The target is a bacterial tRNA-specific adenosine deaminase, an enzyme that converts adenosine to inosine in transfer RNA. The starting design is a 71-residue minibinder whose contacts come mainly from two helices. The structures and the binding outcomes in this note are all computed, not measured.

Target sequence: MSLDALTEPDRRWMKKALREAERAFEAGEVPVGAVVVQHDESGSDGDSKNGRSAGQSSDGRLVGRGQNRVEALDDPTAHAEMLALTAASETLGRRRLTDCTLYVTLEPCPMCAGALVQARLGRLVFGAFDEKAGAASTLYQIPQDERLNHRVEVTSGLEEERAAGLLQAFFQKQRA

Starting binder sequence: MARRARRERDDEFIELIIEMLREWLDALEQRAEENPDDLNPAELRKYDEMIDAAMDILINIRIRRYARRAQ

Backbone model:
């Protein structure tokens, strides 16, 4: 049981998203990274016997990862979130991700925010706010919009300083 | 010794450190992925902690390196 880790697992997963952002940085991409984590909400899976998977799944299971690859793929929609969601659907063999959390280092744009609703994502955790295109808080609140057919729980600002710093470093490097 | 030459040496040294950290990080991640499905939880946490620490160092180096260039 990891009651003391409720916030700690979120930090660890966001740091894995930051790892993907660092890979994007090294590849010359805007450094945005994302991971999708499946949670075992059925930790009471009926047999009540604590299996290793049930104990391990209190922290969640990584089912998808992505990094920004707009330049690498010559694809303006190849955002970290999109790639991570696609990977998670392939891993789980399904299109609905209701038991999953997406951790992403930058606030999703309108495209990605809409994709979260389409995927029926359970929870979004993001780091830095996007003043230009942020669609989960800043400009729009698409994942939370009651008019849509699904609402996503949103947590913001986790590892915000590190995520924002990496973005600033990238754009400062590009100006040199 | 010109300021430009000193800065170029510092940049080359920082790039070497970044390369070494990225190689170490890749090796740690590979070992964590090659372990059998039945790795005990303590071993998995240990690899996760080492990977996390390496990432903290690497990201902080990048942030500090380019933050100074903002001037």

The binder sits against target helices rich in charged residues. From its helix 1, Asp26 and Glu29 form salt bridges with target Arg19, and Glu29 also reaches target Arg23. Binder Arg22 pairs with target Glu22, although it also lies near the like-charged Arg19. From helix 2, binder Asp52 pairs with target Lys15, Asp56 with Arg162, and Arg62 with both Glu22 and Glu26. Between these charges lies a less polar strip: binder Met55 and Ile59 rest on target Leu18, Ile63 on Gly165, and Tyr66 on Phe25, Ala169 and the chain of Lys173. Each step below is compared with the working design, meaning the best design up to that point.

### Step 1: Glu29 and Ala67

This step combines glutamate 29 to asparagine, on binder helix 1, with alanine 67 to histidine, in the loop after helix 2. The pair ranks far worse than the working design, which stays unchanged. Glu29 had bridged target Arg19 and Arg23, while Ala67 only grazed target Gln172. With both mutations, the model finds no reliable placement for the binder. Asparagine is neutral, so the loss of charge opposite two arginines probably contributes, but the histidine's share is unknown.

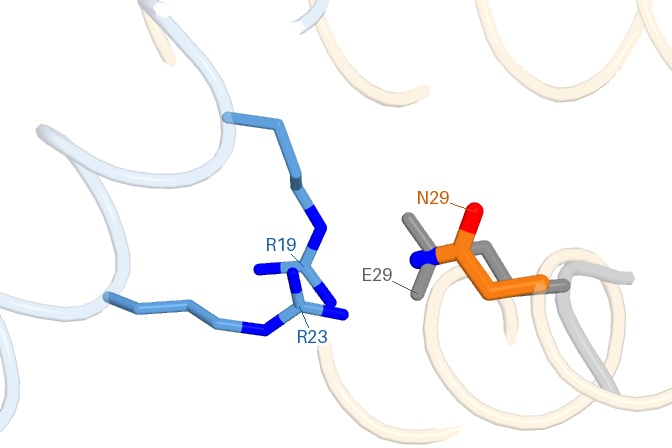
Glutamate 29 to asparagine beside target Arg19 and Arg23, with the old side chain gray, the new one orange and target residues blue; the variant is laid onto the earlier pose. Dashes in these pictures mark polar contacts in a single prediction; the discussion ignores those that don't recur across predictions.

### Step 2: Asp52 and Met55

Here aspartate 52 to proline and methionine 55 to histidine are made together on binder helix 2. The modelled interaction gets much weaker, and neither mutation is kept. Asp52 had paired with target Lys15, and Met55 had covered target Leu18 and Arg19. The variant has no dependable predicted pose. Proline carries no charge for Lys15 and tends to disrupt a helix, a likely source of trouble, though the two mutations cannot be separated.

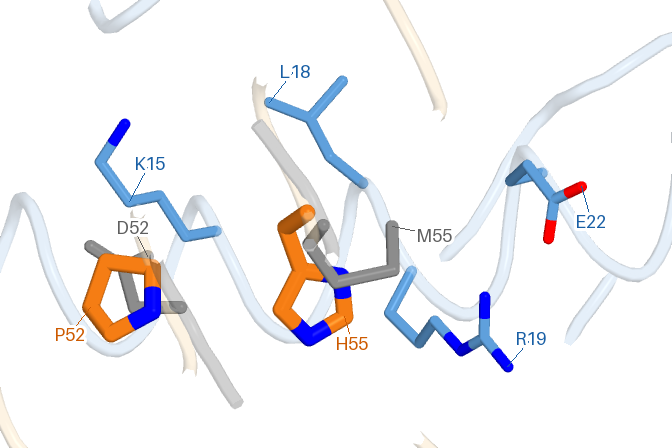
Aspartate 52 to proline and methionine 55 to histidine, near target Lys15, Leu18, Arg19 and Glu22.

### Step 3: Ala67

Alanine 67 to glutamine is tested alone in the binder's terminal loop. It ranks about level with the working design and is not carried forward. Both the small alanine and the longer, polar glutamine make only marginal contact with target Gln172. The unchanged contact fits the flat result: extra length and polarity here appear to find no new partner.

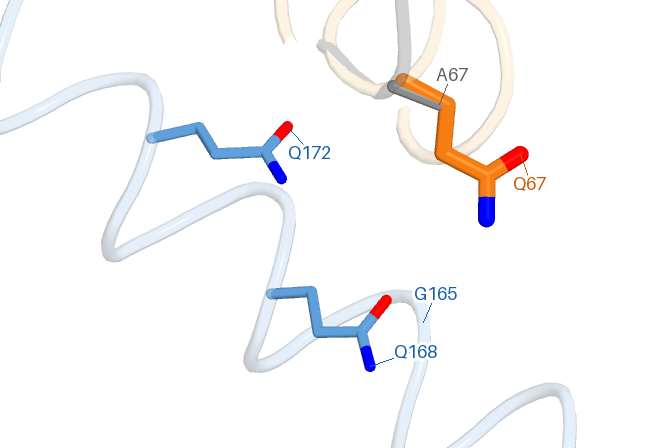
Alanine 67 to glutamine, near target Gly165, Gln168 and Gln172.

### Step 4: Asp56 and Arg62

Two helix 2 positions change: aspartate 56 to serine and arginine 62 to tyrosine. Together they are predicted to stabilize the complex, and both enter the working design. At position 56, a salt bridge with target Arg162 becomes a hydrogen bond to the same residue. Arg62 had bridged target Glu22 and Glu26; Tyr62 instead hydrogen-bonds to Glu22 while resting on Glu22, Phe25 and Leu166. An aromatic ring plausibly suits this partly nonpolar patch, but the step does not show which mutation brings the gain.

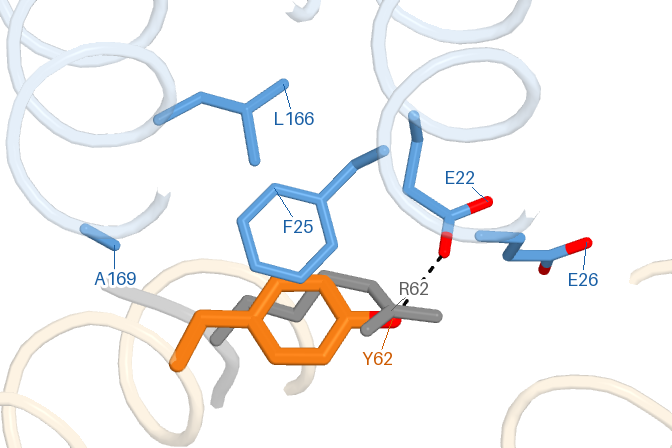
Arginine 62 to tyrosine, near target Glu22, Phe25, Glu26, Leu166 and Ala169.

### Step 5: Ile63 and Tyr66

This step pairs isoleucine 63 to alanine with tyrosine 66 to aspartate, both toward the end of binder helix 2. The result ranks far worse, so the working design keeps Ile63 and Tyr66. Ile63 had covered target Gly165, and Tyr66 had lain against Phe25, Gln172 and Lys173. No trustworthy pose remains. Taking away nonpolar bulk and an aromatic ring together probably strips this end of the interface of its cover; the separate costs are not resolved.

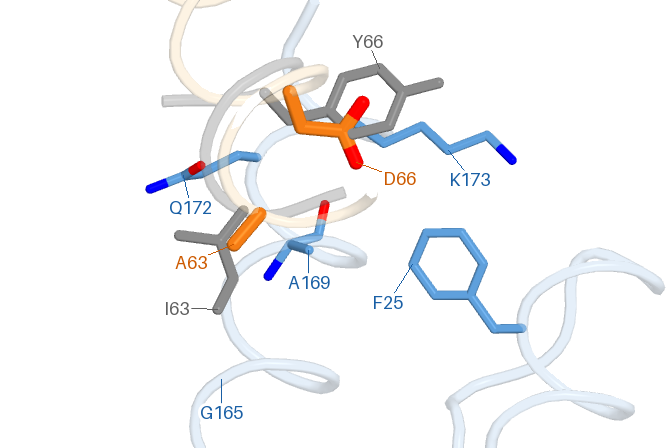
Isoleucine 63 to alanine and tyrosine 66 to aspartate, near target Phe25, Gly165, Ala169, Gln172 and Lys173.

### Step 6: Met55 and Asn60

On binder helix 2, methionine 55 to isoleucine is joined by asparagine 60 to aspartate. The modelled interaction gets stronger, and both mutations are carried forward. Ile55 keeps the contacts with target Leu18 and Arg19, gives up Glu22 and adds Lys15. Asn60 had no lasting partner on the target, whereas Asp60 forms a salt bridge with Arg162. Around them, Ser56 switches its hydrogen bond from Arg162 to Lys15, and Asp52 drops a salt bridge with Arg162. The new negative charge opposite Arg162 is a plausible benefit, though the isoleucine may also help.

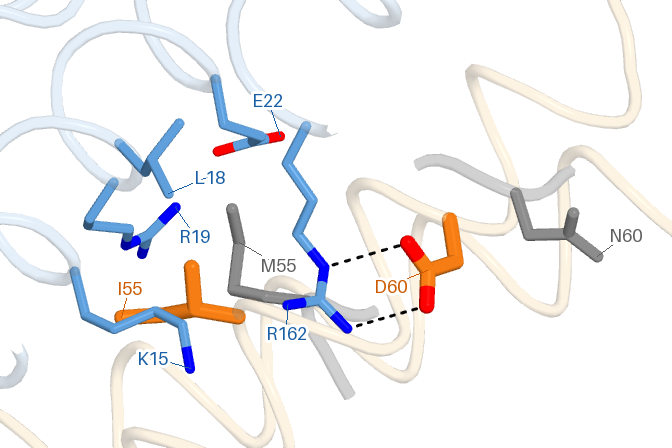
Methionine 55 to isoleucine and asparagine 60 to aspartate, near target Lys15, Leu18, Arg19, Glu22 and Arg162.

### Step 7: Ile55 and Arg69

Isoleucine 55 to tryptophan, on helix 2, is combined with arginine 69 to asparagine, in the terminal loop. The complex is predicted to be strongly destabilized, and the working design does not change. Trp55 actually touches more of the target than Ile55 did, adding Glu22 and Arg162. Yet the whole binder shifts: Glu29 loses its salt bridge with target Arg23, Ser56 its hydrogen bond to Lys15, and Ile59 its contact with Leu18. Binder Asp48 and Asp52 now lie near the like-charged target residues Glu8 and Glu159. Tryptophan's bulk may force the shift, but the loop mutation, whose slight contact moves from Gln172 to Ala176, cannot be excluded.

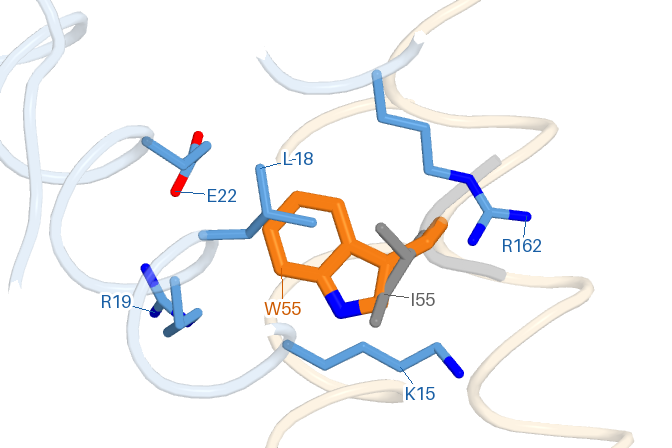
Isoleucine 55 to tryptophan, near target Lys15, Leu18, Arg19, Glu22 and Arg162, with the old binder laid onto the new pose.

### Step 8: Ala67

Alanine 67 to isoleucine is a single mutation in the terminal loop. Its rank is practically unchanged, and alanine stays in the working design. Ala67 made only faint contact with target Gln172; Ile67 rests on Gly165, Gln168 and Ala169. The larger nonpolar side chain gains contacts without a predicted benefit, and the contacts do not explain why.

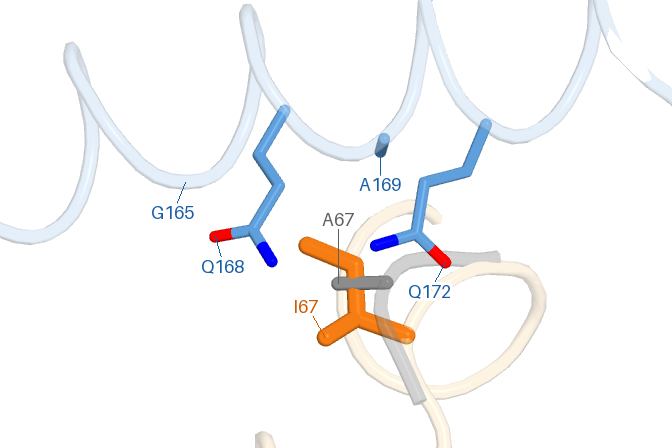
Alanine 67 to isoleucine, near target Gly165, Gln168, Ala169 and Gln172.

### Step 9: Ile61

Isoleucine 61 to leucine is made alone on binder helix 2. It ranks better than the working design and is carried forward. Neither side chain has a steady contact with the target, so any effect is presumably indirect. Nearby, Ile59 exchanges target Leu18 for Glu22, and Ala67 comes to rest on Gln168 and Ala169. These small changes accompany the gain but do not establish its cause.

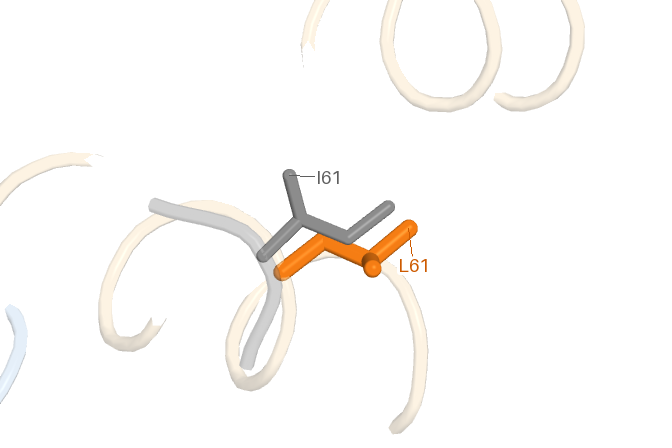
Isoleucine 61 to leucine on binder helix 2, with no target residue close enough to be drawn.

### Step 10: Glu8 and Glu49

This step makes glutamate 8 to leucine on helix 1 and glutamate 49 to aspartate on helix 2. The pair ranks worse, and neither mutation is kept. None of the four side chains involved steadily touches the target, but the binder's pose shifts. Asp26 and Glu29 lose their salt bridges with target Arg19, and Leu25 loses its contact there. A salt bridge from Arg22 to target Glu26 and a hydrogen bond from the backbone of Asp48 to Arg19 appear, while binder Arg45 comes near like-charged Arg12. The lost pairing at Arg19 fits the decline, but why these mutations move the binder is unclear.

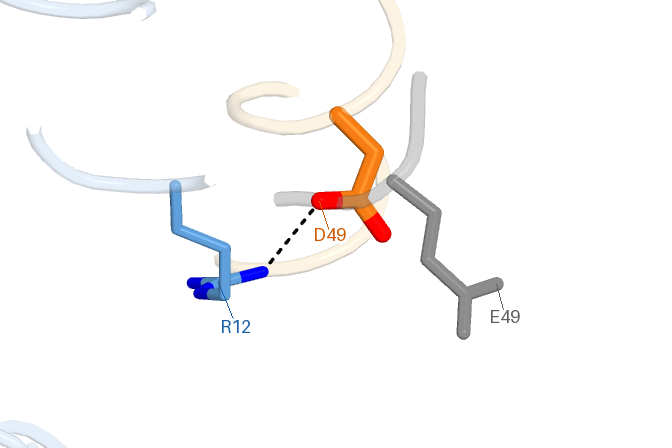
Glutamate 49 to aspartate on binder helix 2, with target Arg12 nearby.

### Step 11: Arg3 and Arg22

Two helix 1 arginines change: arginine 3 to glutamate and arginine 22 to lysine. The modelled interaction gets weaker, and the working design retains both arginines. Position 3 has no steady target contact before or after. Arg22 had bridged target Glu22 and rested on Glu22 and Glu26; Lys22 bridges and touches only Glu26. Elsewhere, Asp52 loses its salt bridge with target Lys15, and Ile63 its contact with Arg162. Lysine keeps the positive charge but has a smaller charged group, which may cover the two glutamates less well. The contribution of position 3 remains open.

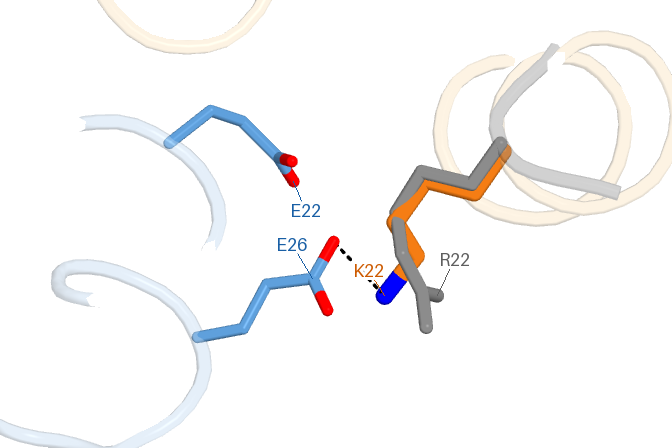
Arginine 22 to lysine, beside target Glu22 and Glu26.

### Step 12: Leu16

Leucine 16 to valine is tested alone on binder helix 1. It makes no appreciable difference to the ranking, and leucine remains. Neither residue has a steady contact with the target, and no other contact changes. Trimming a nonpolar side chain slightly, away from the target, seems to be tolerated.

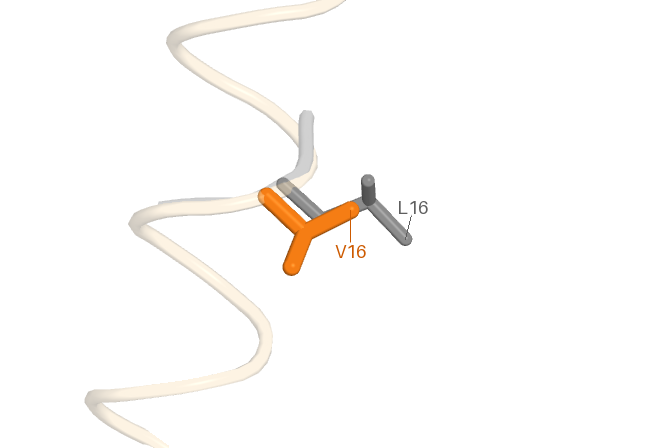
Leucine 16 to valine on binder helix 1, with no target residue close enough to be drawn.

### Step 13: Glu43 and Asp48

Glutamate 43 to arginine and aspartate 48 to glutamine are introduced together on binder helix 2. They are predicted to destabilize the complex severely, and neither is adopted. Neither original side chain had a steady target contact, yet the variant has no reliable pose. The direct contacts therefore do not explain the loss. One possibility is that removing negative charge matters near a target surface containing Arg12, Lys15 and Lys16.

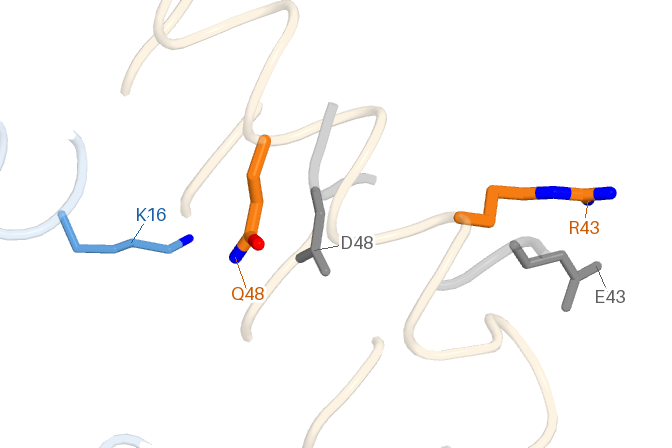
Glutamate 43 to arginine and aspartate 48 to glutamine, near target Lys16, with the variant laid onto the earlier pose.

### Step 14: Glu33 and Tyr62

Here glutamate 33 to arginine, on helix 1, is combined with tyrosine 62 to glutamate, on helix 2. The variant ranks worse, leaving the working design as it was. Glu33 had formed a salt bridge with target Arg65, while Arg33 has no steady partner. Tyr62 had hydrogen-bonded to target Glu22 and Glu26 and covered Phe25 and Leu166; Glu62 keeps some contact with Glu22 and Phe25 but loses the rest. Losing an opposite charge at Arg65 and setting a like charge beside Glu22 probably both disfavor the variant, though the cost of each is unknown.

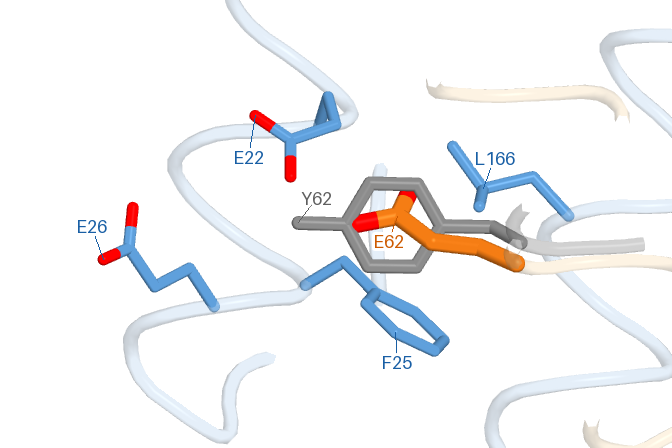
Tyrosine 62 to glutamate, near target Glu22, Phe25, Glu26 and Leu166.

### Step 15: Ala2 and Arg64

Alanine 2 to threonine, near the start of helix 1, accompanies arginine 64 to glutamate on helix 2. The ranking is essentially unmoved, and the pair is not carried forward. None of these side chains steadily touches the target, before or after. Even the charge reversal at position 64 has little predicted effect in this pair, plausibly because it has no direct partner.

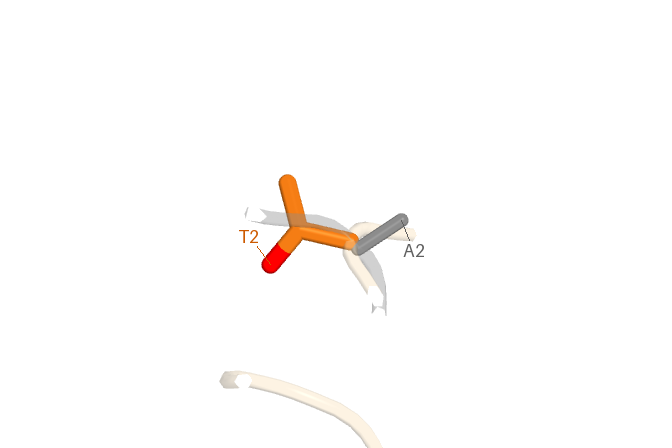
Alanine 2 to threonine near the start of binder helix 1, with no target residue close enough to be drawn.

### Step 16: Asp52 and Ile63

On binder helix 2, aspartate 52 to tyrosine is paired with isoleucine 63 to threonine. The modelled interaction becomes far weaker, and both original residues stay. Asp52 had bridged target Lys15, and Ile63 had rested on Arg162 and Gly165. The model no longer offers a credible pose. Tyrosine lacks the negative charge that answers Lys15, a likely part of the problem, but the smaller, more polar threonine may contribute as well.

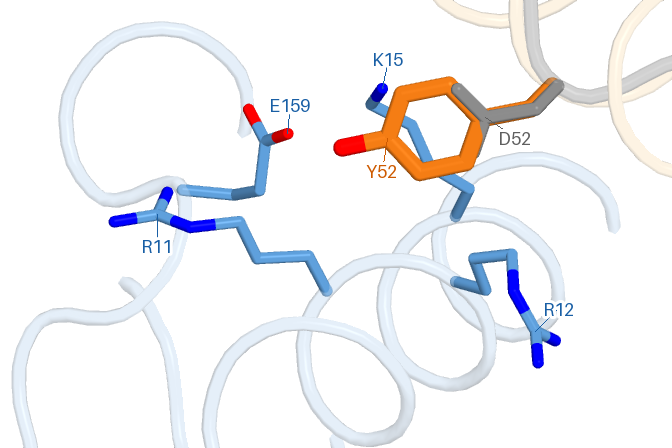
Aspartate 52 to tyrosine, near target Arg11, Arg12, Lys15 and Glu159, with the variant laid onto the earlier pose.

### Step 17: Arg22 and Glu29

Arginine 22 to lysine and glutamate 29 to aspartate are made together on helix 1. The complex is predicted to be less stable, so neither is retained. Lys22 still touches target Glu22 and Glu26, but its salt bridge moves from the former to the latter. Asp29 holds target Arg23 and loses Arg19. Binder Asp26 gains Arg23, while Glu33 loses Arg65 and Asp52 loses Lys15. Aspartate is shorter than glutamate, which may be why it no longer serves both arginines; its cost apart from the lysine is not shown.

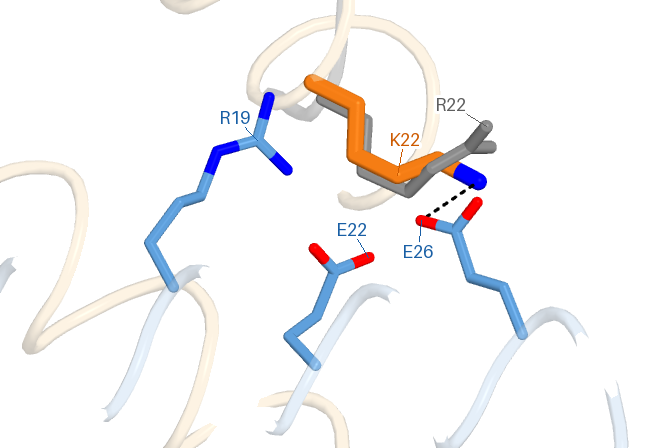
Arginine 22 to lysine, near target Arg19, Glu22 and Glu26.

### Step 18: Arg22

Arginine 22 to lysine is now made alone on helix 1. It ranks worse, and the working design keeps arginine. The salt bridge again moves from target Glu22 to Glu26, and contact with Glu22 is lost. Asp52 also loses its salt bridge with Lys15, and Ile63 its contact with Arg162. This isolates the lysine as sufficient for a predicted decline, consistent with arginine's larger charged group suiting this acidic pair better.

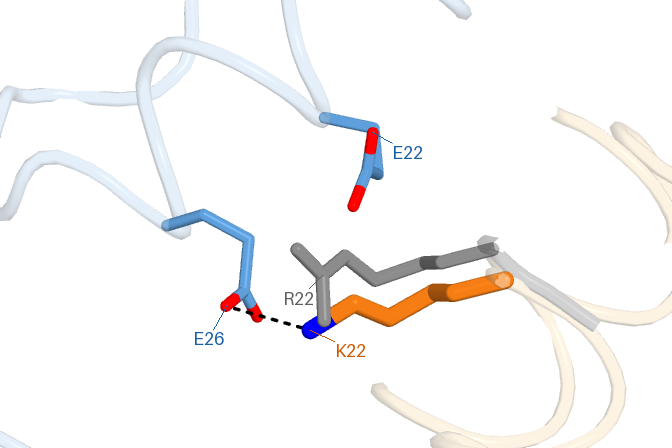
Arginine 22 to lysine as a single mutation, beside target Glu22 and Glu26.

### The overall best design

The best design is the one reached at step 9. It carries isoleucine 55, serine 56, aspartate 60, leucine 61 and tyrosine 62, and ranks far better than the starting design.

Final binder sequence: MARRARRERDDEFIELIIEMLREWLDALEQRAEENPDDLNPAELRKYDEMIDAAISILIDLYIRRYARRAQ

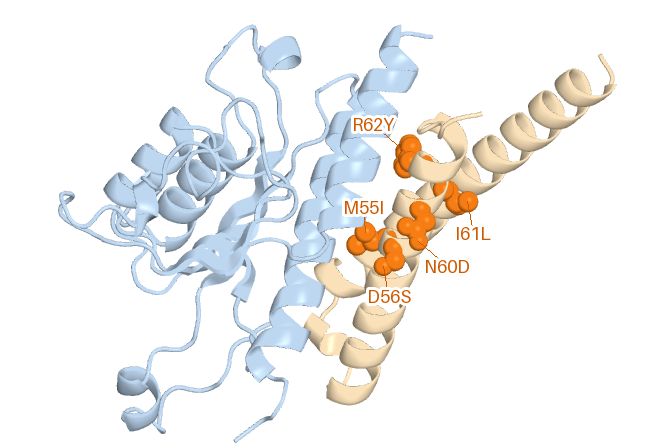
The whole final complex, with the target pale blue, the binder pale orange, and the side chains that differ from the start shown as orange spheres.

### What this target wants from a binder

The predictions favor a binder that matches the target's charges and covers the nonpolar ground between them. On helix 1, acids at positions 26, 29 and 33 face target Arg19, Arg23 and Arg65. Glutamate at 29 looks preferable to asparagine or aspartate, although both were tested alongside other mutations. Position 22 favors arginine over lysine opposite target Glu22 and Glu26, and here the single mutation supports the lesson directly.

On helix 2, aspartate at 52 answers target Lys15; both replacements accompany severe losses, again in pairs. Aspartate at 60 offers a partner for Arg162. Position 55 seems to suit a mid-sized nonpolar side chain such as isoleucine, with histidine and tryptophan both appearing in much poorer variants. Tyrosine at 62 combines hydrogen bonding to the glutamates with cover for Phe25 and Leu166, and appears to suit the site better than arginine or glutamate, though neither comparison was made alone. Isoleucine at 63 and tyrosine at 66 supply further nonpolar and aromatic cover, and are best left alone on present evidence.

The predictions advise against placing like charges together, removing acids that face the basic patch, or assuming that more contacts mean a better design: isoleucine at 67 adds contacts without predicted benefit. Nor are positions away from the target automatically free. Leucine at 61 is predicted to help without touching it, and changes at 43 and 48 together are very costly, for reasons the contacts leave unsettled.